The starting design is an antibody Fv, made of a VH and a VL domain, that sits against a helical stretch and neighbouring strand residues of an acyl-CoA thioesterase from Micrococcales. Every structure and binding outcome described here is a computer prediction, not a measurement.

Target sequence: MTADLTHVLTMWDGDEASRALGMEATVIEVDHAVVRMTVTAAMVNGHDIAHGGYLFTLADSTFALVCNSGGHPTVAAGADITFIAAARRGDVLVAQGWARASYGRSGLTDVTVTREADGAVIAEFRGRSRTLSSAPTRADEQL

Starting design: VH: DVQLQESGPSLVKPSQTLSLTCSVTGDSVTRTAWSWIRKFPGNRLEYMGYVFDEDITSYNPSLKSRISITRDTSKNQYYLDLNSVTTEDTATYYCANLALDYWGQGTLVTVSA VL: DIVLTQSPATLSVTPGNSVSLSCRASQSVGSELHWYQQKSHESPRLLIKFASRLESGIPSRFSGSGSGTDFTLSINSVETEDFGMYFCQQHVGSTATFGGGTKLEIK

Folding the sequences together gives this model.
């Protein structure tokens, strides 16, 4: 049995933000995803360093793949990022995301962004997610 | 501008394999999952399946013993193989992306002796 | 599989009048129901996505409504270019399915 990844692939197909930034999903699995992105001239500041917003977007797109990999529409509820090292023009960044915890309709996903050439950690990200579904009625909850 | 173009034979004999190619321009075939759909005489549409890569495919259960959808990243193409065809497989075949918002022009395939 | 049942099968209308087309799903699809138009010798064209979101480039006389199992495509003041087949489609279940279609034709 292969996992039904249709939902997450449909979400990815429609993700114009990730497409515009040249992101490529190299792994899409239940609870795991890997996304690659090259730092372009349009992404850097005057010191030739990638703006943190692009690093956040890469991690966020990877987080979205992971938290939607279970087949249910799931949205971001919050996130934190820590910038550890600079990424520069021409660097290829690899974001690897893993589901860490699931509790009710909430989830935690960790994403580590590394530079492909030397494995240096660029950023660490934790996303908090909420799965969208019909809530039980109060009668259902009593049971 | 994403564009999709079907190609392949217009006539296939019963019991043979129907093989079609979709050429993708304006996007990489690796970017997303890609679909095959067919329209029978009488205007009934049937979703046949999609391919993302060698390990991630999805096929309509009614076809799963006969269908294979594959891709070739070096040619930027993906393919439909439908085995053991009968006259009931006569249809116009379309390629499309997974979300079905980009469609090829369609190619009529007739299955007859 | 989720069965989509469209009604009516054929709808005859005089240009300028308004029409509504129905699609009913055998089980809930939430808002993940999409509408397509197909004219003779053309490929299907997406009109409405996610029940009510008009696709870019589609005239505002088209609108969609509904959720769960009951969905409606409305065309306000039908124009001669609107005649053709209309299909609903979903991909919530294990495979995508289309409705049987409604033919919109001139009265």
């Amino acid at each position: 049995m292969t996992a039904d990844l249709t939902h997450v692939l449909t979400m990815w197909d429609g993700d114009e933000a990730s497409r515009a930034l040249g992101m490529e999903a190299t792994v899409i699995e239940v609870d795991h995803a890997v996304v690659r992105m090259t730092v372009t001239a349009a992404m850097v500041n005057g010191h030739d360093i990638a703006h943190g917003g692009y690093l956040f977007t890469l991690a966020d797109s990877t987080f979205a793949l992971v938290c939607n990999s279970g087949g249910h529409p799931t949205v971001a509820a919050g996130a934190d990022i820590t910038f550890i090292a600079a990424a520069r023009r021409g660097d290829v960044l690899v974001a690897q995301g893993w589901a860490r915890a699931s509790y009710g309709r909430s989830g935690l996903t960790d994403v580590t962004v590394t530079r492909e050439a030397d494995g240096a950690v660029i950023a660490e990200f934790r996303g908090r997610s909420r799965t969208l579904s019909s809530a039980p009625t109060r009668a259902d909850e009593q049971l | 501008d994403v564009q999709l173009q079907e190609s392949g034979p217009s006539l296939v004999k019963p019991s043979q394999t129907l093989s079609l190619t979709c050429s993708v321009t304006g996007d990489s075939v690796t970017r997303t999952a890609w679909s095959w759909i067919r329209k029978f005489p009488g205007n009934r549409l049937e979703y046949m399946g999609y391919v993302f890569d060698e390990d991630i495919t999805s096929y309509n259960p009614s076809l799963k013993s006969r269908i294979s959808i594959t891709r070739d990243t070096s040619k930027n193409q993906y393919y439909l193989d439908l085995n053991s065809v009968t006259t009931e497989d006569t249809a116009t075949y379309y390629c499309a992306n997974l979300a079905l918002d980009y469609w090829g022009q369609g190619t009529l395939v007739t299955v007859s002796a | 599989d989720i069965v989509l049942t469209q009604s009516p099968a054929t709808l005859s209308v005089t240009p300028g009048n308004s029409v509504s087309l129905s699609c009913r799903a055998s089980q809930s699809v939430g808002s993940e129901l999409h509408w397509y138009q197909q004219k003779s010798h053309e490929s299907p064209r997406l009109l409405i996505k996610f029940a009510s979101r008009l696709e870019s480039g589609i005239p505002s006389r088209f609108s969609g409504s509904g959720s769960g199992t009951d969905f409606t495509l409305s065309i306000n003041s039908v124009e001669t270019e609107d005649f053709g087949m209309y299909f609903c489609q979903q991909h919530v279940g294990s495979t995508a399915t289309f409705g049987g279609g409604t033919k919109l034709e001139i009265k």

Residues are numbered sequentially along each chain, not by an antibody scheme. VH supplies nearly all of the interface. In CDR-H1, VH Asp27 forms a salt bridge with target Arg19, while VH Arg31 lies against that same arginine and makes a backbone hydrogen bond with target Trp12. In CDR-H2, VH Tyr50, Phe52 and Ile56 cover target Leu5, Thr6, Leu9 and Ile28.

In CDR-H3, VH Leu98 rests on target Leu9 and Thr10. Target Asp13 takes hydrogen bonds from VH Thr32, Asn97 and the backbone of Ala99, with the like-charged VH Asp101 nearby. VL contributes His91, which touches target Thr6.

Each candidate carries one mutation and is compared with the incumbent, the best design up to that point.

## VH Asp27 to asparagine

Could VH D27N cost the binder some of its grip on the target? Yes, the predicted grip loosens sharply, and the starting design remains the incumbent.

VH Asp27 pairs its negative charge with target Arg19. Asparagine is nearly the same shape but neutral, so it cannot form that salt bridge. The candidate cannot be placed reliably on the target, leaving its contacts unknown, but the charge is the likely missing ingredient.

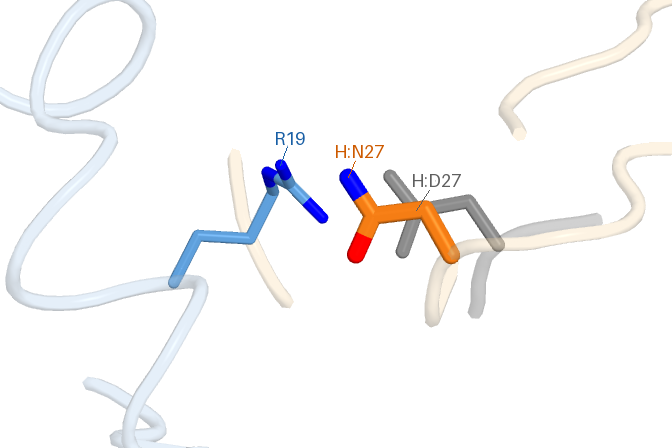
VH D27N beside target Arg19, with the old side chain in gray, the new one in orange and the target in blue. The close-ups each come from a single predicted structure, whose polar contacts are dashed; only those that persist from model to model count as bonds in the text.

## VH Leu98 to alanine

Would VH L98A strengthen how the binder grips the target? No, it is predicted to weaken the grip greatly, and the mutation is dropped.

The CDR-H3 leucine lies across target Leu9 and Thr10. Alanine offers only a methyl group, which probably leaves a gap against this part of the helix. That remains an inference, since no dependable bound structure emerges for the candidate.

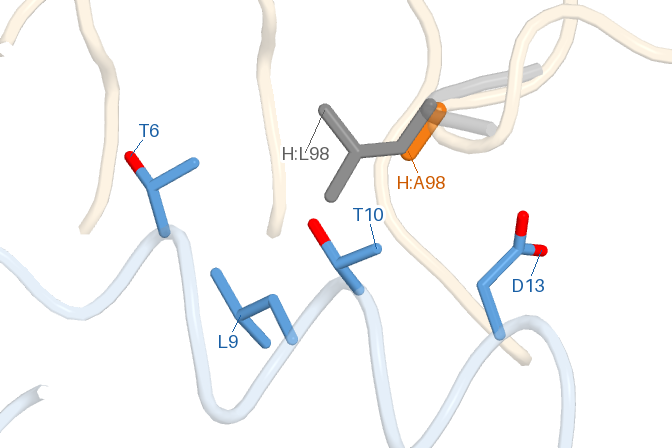
VH L98A, laid onto the earlier design's pose, with target Thr6, Leu9, Thr10 and Asp13.

## VH Ala99 to valine

Is the VH A99V candidate a weaker or stronger partner for the target? Stronger, by prediction, and it becomes the incumbent.

VH Ala99 engages target Asp13 only through a backbone hydrogen bond. Valine keeps that bond and adds side-chain contact with target Thr10 and Asp13, apparently filling room that alanine leaves unused. The surrounding loop may benefit too: the backbone of VH Leu98 now bonds to target Asp13, and VH Asp101 no longer sits close to that like charge.

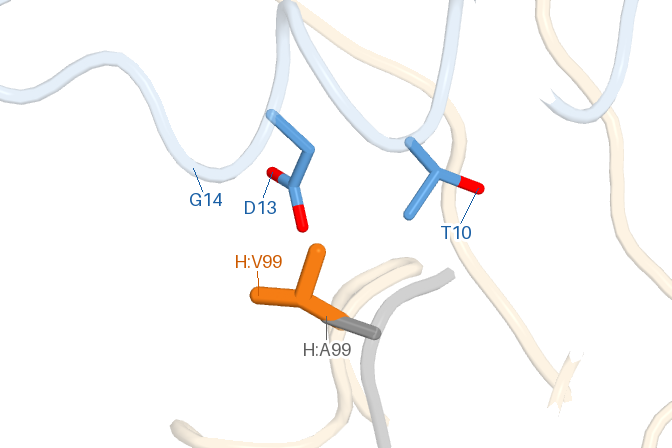
VH A99V with target Thr10, Asp13 and Gly14.

## VH Asp55 to asparagine

Does VH D55N give the binder better affinity for the target than the incumbent has? Yes, much better predicted affinity, so the new incumbent carries both VH Val99 and Asn55.

Neither aspartate nor asparagine at this CDR-H2 position touches the target consistently, so the contacts do not explain the gain. Removing a negative charge might ease longer-range repulsion from a site that includes target Asp4, Asp13, Glu16 and Glu24. It might instead affect the shape of the loop.

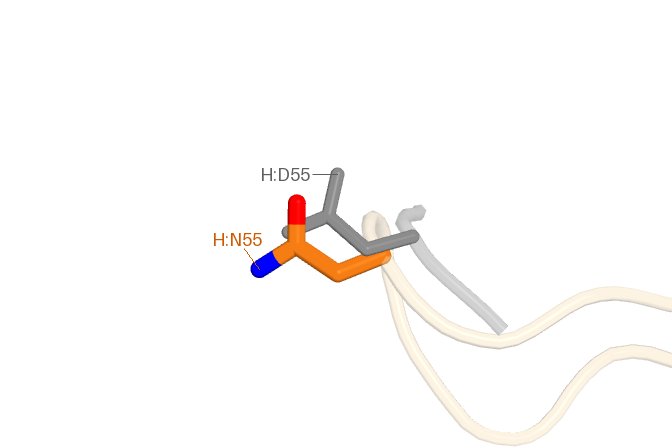
VH D55N, with no target residue near enough to be drawn.

## VH Tyr50 to glutamine

Does the VH Y50Q candidate bind more tightly or more loosely than the incumbent? Far more loosely in the model, and it is set aside.

VH Tyr50 hydrogen-bonds to target Thr6 and lays its ring against Thr6 and Leu9. Glutamine still bonds to target Thr6 and also reaches the backbone of Leu5, but the ring's packing is gone and the binder shifts.

In the new position, VH Ile56 meets target Thr26 and Ile28, and VH Ser58 bonds to the backbone of target Ala3. Meanwhile VH Arg31 loses its contacts with target Trp12 and Arg19. Extra polar bonds appear to be a poor substitute for the aromatic surface.

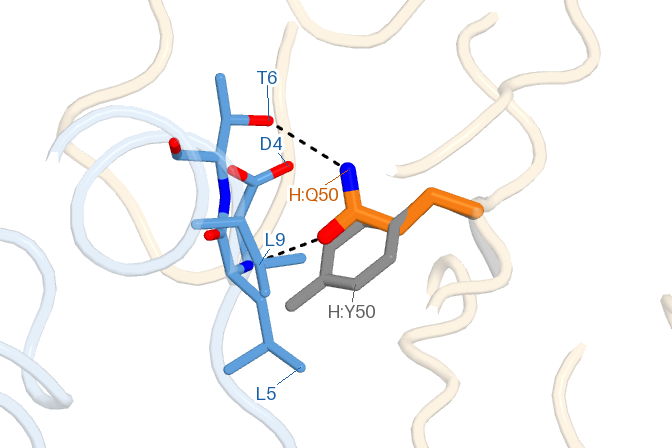
VH Y50Q with target Asp4, Leu5, Thr6 and Leu9, the old binder laid onto the new pose.

## VH Phe52 to tyrosine

What happens to affinity when VH F52Y is introduced? Predicted affinity falls, and the phenylalanine stays.

This CDR-H2 ring sits on target Leu9 and Ile28. Tyrosine keeps both contacts and adds a hydrogen bond to the backbone of target Ala25, so the contacts alone do not account for the loss. Possibly the hydroxyl gives up more by leaving water for this greasy patch than the new bond repays.

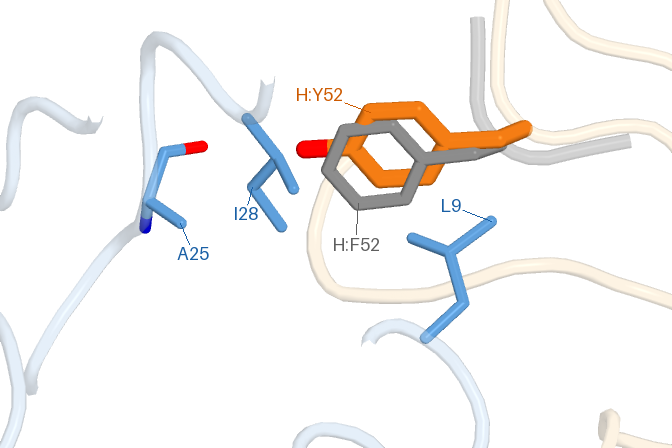
VH F52Y with target Leu9, Ala25 and Ile28.

## VH Leu98 to phenylalanine

Could VH L98F cost the binder some of its grip? Yes, the modelled grip loosens, and the incumbent stands.

In the incumbent, VH Leu98 touches target Leu9, Thr10 and Asp13, and bonds to Asp13 through its backbone. Phenylalanine keeps all of this and extends to target Thr6. However, the binder moves, and although VH Thr30 gains contact with target Glu24, VH Tyr50 loses both its hydrogen bond and its packing with target Thr6. The larger ring seems to intrude on a valuable neighbour.

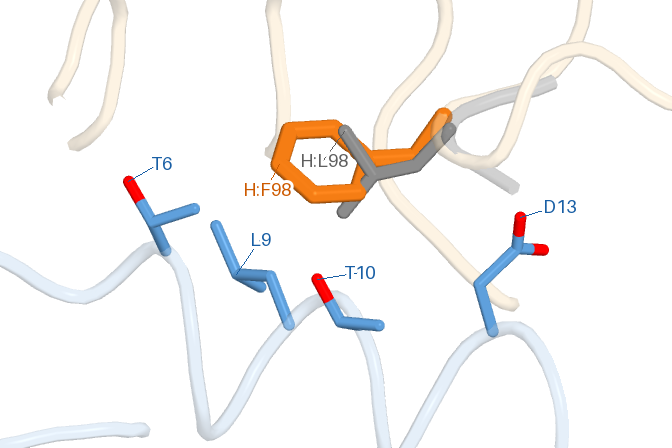
VH L98F with target Thr6, Leu9, Thr10 and Asp13.

## VH Val99 to asparagine

Would VH V99N strengthen how the binder grips the target? Yes, it strengthens predicted binding, and the incumbent now carries VH Asn55 and Asn99.

Asparagine preserves valine's contact with target Thr10 and Asp13, along with the backbone bond to Asp13. Its amide adds hydrogen bonds to target Asp13 and to the backbone of Thr10. A compact polar group seems to suit this spot well enough to outweigh two setbacks: VH Leu98 loses its backbone bond to target Asp13, and VH Asp101 is again near that acid.

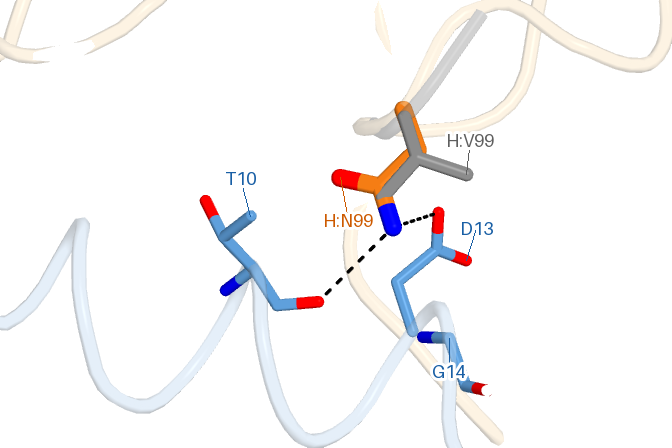
VH V99N with target Thr10, Asp13 and Gly14.

## VH Phe52 to tryptophan

Is the VH F52W candidate a weaker or stronger partner? Apparently neither, as predicted binding is about level, and the incumbent is kept.

VH Phe52 now covers target Leu9, Ala25 and Ile28. Tryptophan covers the same residues and reaches target Trp12 as well. The patch seems to have room for a larger, mostly nonpolar ring, but the added surface brings no clear benefit.

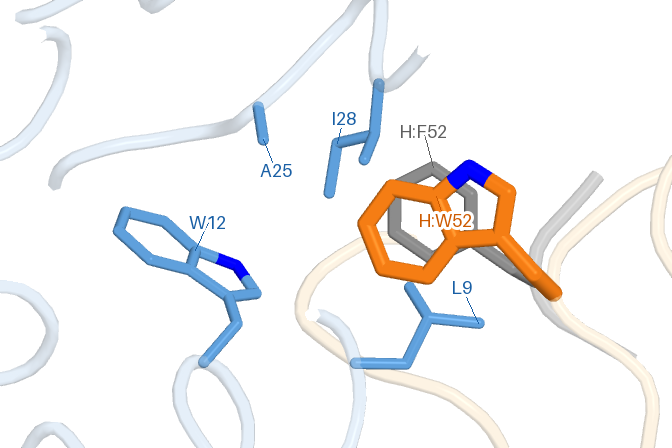
VH F52W with target Leu9, Trp12, Ala25 and Ile28.

## VL Gly93 to glutamine

Does VL G93Q give better affinity than the incumbent has? No, computed affinity is about equal, and the mutation is not carried forward.

This CDR-L3 glycine only grazes target Thr6, and glutamine does no more despite its length. The position probably lies too far out on the rim for the new amide to find a partner.

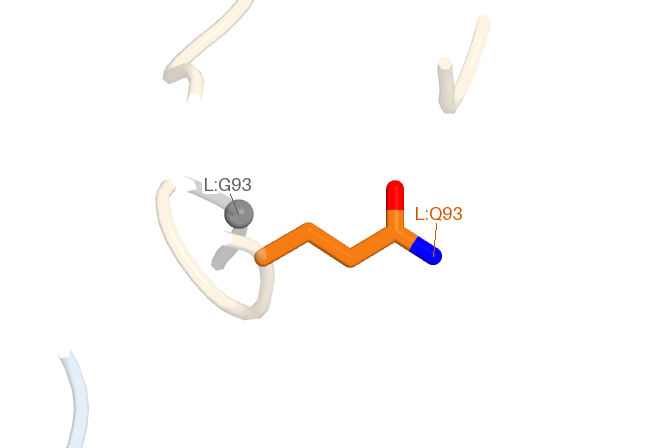
VL G93Q, with no target residue close enough to show.

## VH Ile56 to tryptophan

Does the VH I56W candidate bind more tightly or more loosely than the incumbent? More loosely, the model predicts, so isoleucine is retained.

In CDR-H2, VH Ile56 makes a simple hydrophobic contact with target Leu5. Tryptophan keeps it and also touches target Asp4, so no lost contact explains the decline. A bulky ring may fit awkwardly against this target loop, or shield the aspartate from water without pairing with its charge.

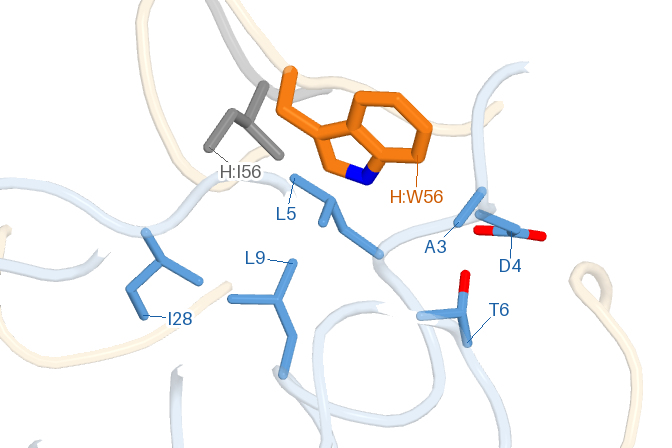
VH I56W with target Ala3, Asp4, Leu5, Thr6, Leu9 and Ile28.

## VH Thr32 to arginine

What happens to affinity when VH T32R is introduced? Predicted affinity holds steady, and the incumbent is unchanged.

In CDR-H1, VH Thr32 touches and hydrogen-bonds to target Asp13. Arginine turns this into a salt bridge, but it also brings a positive charge up against target Arg19, and VH Arg31 loses its own contact there. With opposite charges so close together on the target, the gains and losses plausibly cancel.

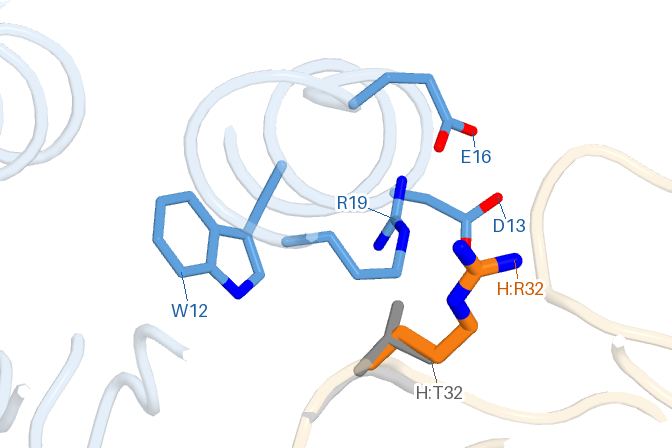
VH T32R with target Trp12, Asp13, Glu16 and Arg19.

## VH Asn99 to histidine

Could VH N99H cost the binder some of its grip? Yes, a great deal of it according to the prediction, and asparagine stays.

Histidine reproduces the asparagine's packing and hydrogen bonds with target Thr10 and Asp13, and adds a bond to the backbone of target Gly14. Nothing in those contacts explains the drop. Since the smaller alanine, valine and asparagine are all accommodated, the rigid ring may be too large to sit comfortably this close to the helix.

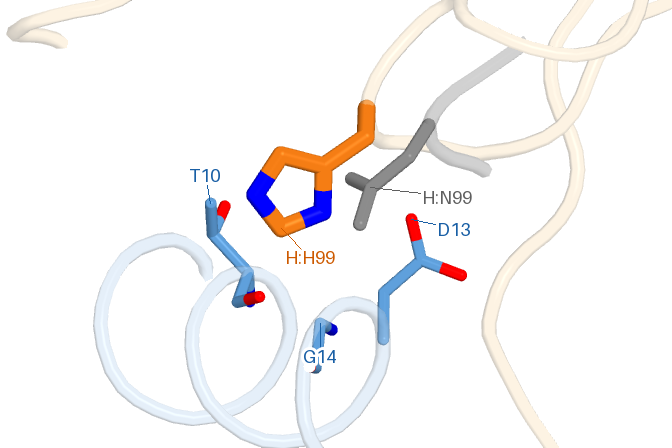
VH N99H with target Thr10, Asp13 and Gly14.

## VH Tyr50 to glycine

Would VH Y50G strengthen the grip on the target? No, the computed grip is far weaker, and the candidate is discarded.

Glycine removes both the ring that lies on target Thr6 and Leu9 and the hydroxyl that bonds to Thr6. The model finds no trustworthy placement for this candidate. Together with the glutamine result, this suggests that the tyrosine ring helps seat the whole binder.

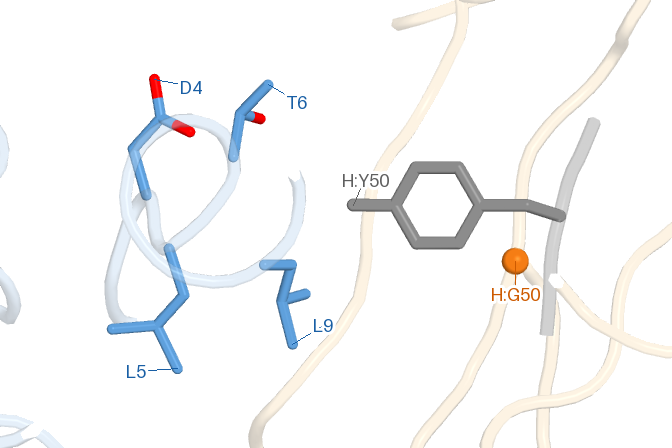
VH Y50G with target Asp4, Leu5, Thr6 and Leu9.

## VL Ser94 to isoleucine

Is the VL S94I candidate a weaker or stronger partner? Neither, as far as the prediction shows, so serine remains.

This CDR-L3 serine brushes target Asp4 and Thr6, while isoleucine makes no lasting contact at all. Those faint touches apparently contribute little, and the hydrophobic replacement finds nothing to settle against.

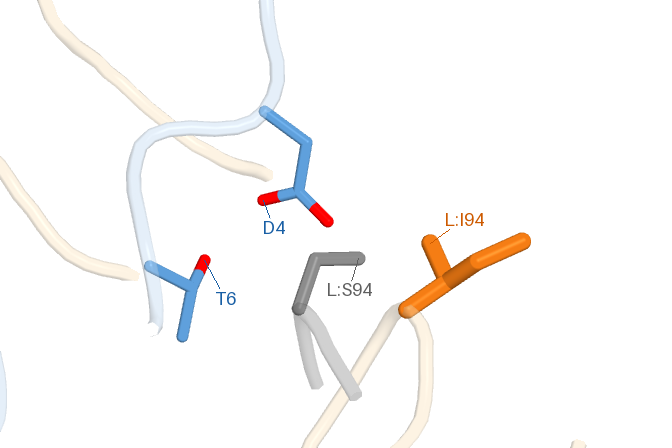
VL S94I with target Asp4 and Thr6.

## VH Leu98 to tyrosine

Does VH L98Y give better affinity than the incumbent has? No, predicted affinity is much poorer, and the mutation is left behind.

Like leucine, tyrosine touches target Leu9, Thr10 and Asp13. It adds a backbone bond to Asp13, and VH Asp27 lies more closely against target Arg19. Yet VH Tyr50 loses its hydrogen bond and packing with target Thr6, just as it does with phenylalanine at position 98. That shared loss suggests an aromatic ring here disturbs the neighbouring tyrosine, and burying a hydroxyl may add to the cost.

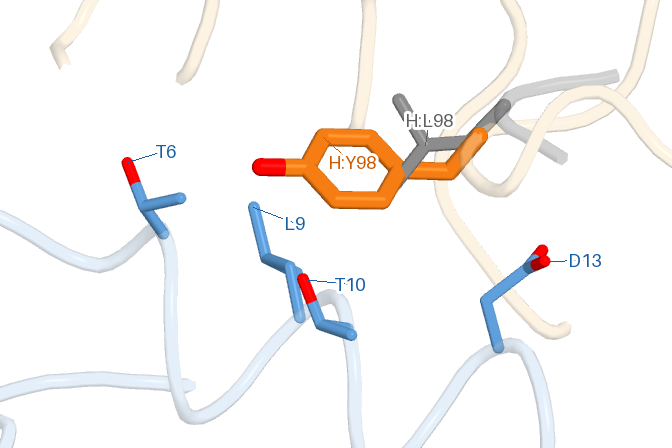
VH L98Y with target Thr6, Leu9, Thr10 and Asp13.

## VH Leu98 to valine

Does the VH L98V candidate bind more tightly or more loosely than the incumbent? Neither; it is expected to bind about as well, and the incumbent holds its place.

The shorter valine still touches target Thr10 and Asp13 but no longer reaches Leu9. VH Ala33 picks up contact with target Leu9, which may compensate. A branched aliphatic side chain thus seems sufficient here, where alanine appears too small and aromatic rings too large.

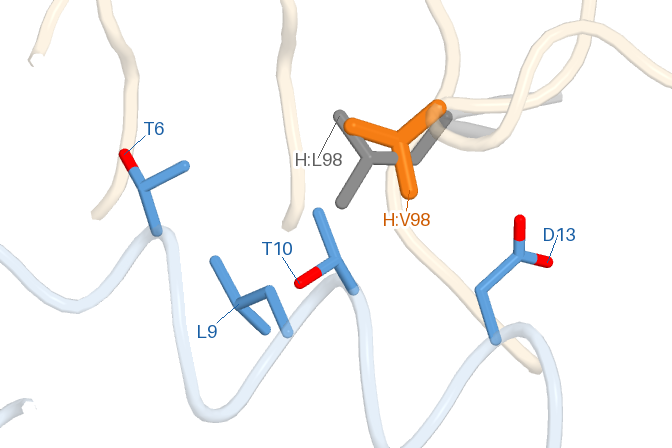
VH L98V with target Thr6, Leu9, Thr10 and Asp13.

## The resulting design

The best design overall carries VH D55N and VH A99N, the latter reached by way of valine, with VL unchanged. It is predicted to bind far better than the starting design, and its interface is modelled with confidence.

Final design: VH: DVQLQESGPSLVKPSQTLSLTCSVTGDSVTRTAWSWIRKFPGNRLEYMGYVFDENITSYNPSLKSRISITRDTSKNQYYLDLNSVTTEDTATYYCANLNLDYWGQGTLVTVSA VL: DIVLTQSPATLSVTPGNSVSLSCRASQSVGSELHWYQQKSHESPRLLIKFASRLESGIPSRFSGSGSGTDFTLSINSVETEDFGMYFCQQHVGSTATFGGGTKLEIK

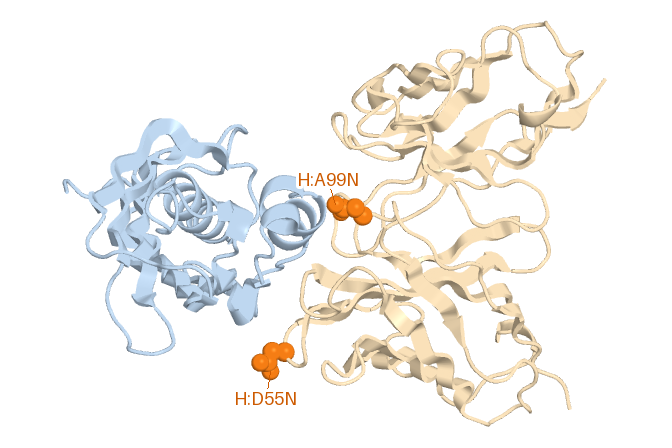
The whole final complex, with the target in pale blue, the binder in pale orange and the side chains that differ from the start as orange spheres.

## What this target wants

The predictions favor a well-fitted cover over target Thr6, Leu9 and Ile28. That means tyrosine at VH 50, phenylalanine or tryptophan at VH 52, and leucine or valine at VH 98. Beside target Leu5, isoleucine is preferred to tryptophan at VH 56.

Around that core, they favor a negative charge at VH 27 to meet target Arg19, and a compact amide at VH 99 to hydrogen-bond with target Thr10 and Asp13. Neutral asparagine is strongly preferred to aspartate at VH 55, although it makes no steady contact. Arginine at VH 32 and the mutations tried at VL 93 and 94 offer no predicted gain.

The changes to avoid, on these predictions, are neutralizing VH 27, removing the ring at VH 50, adding a hydroxyl at VH 52, placing alanine or an aromatic ring at VH 98, and putting histidine at VH 99. Several disfavored candidates gain contacts, so a new contact is best judged by how well the side chain fits and whether its neighbours keep their hold.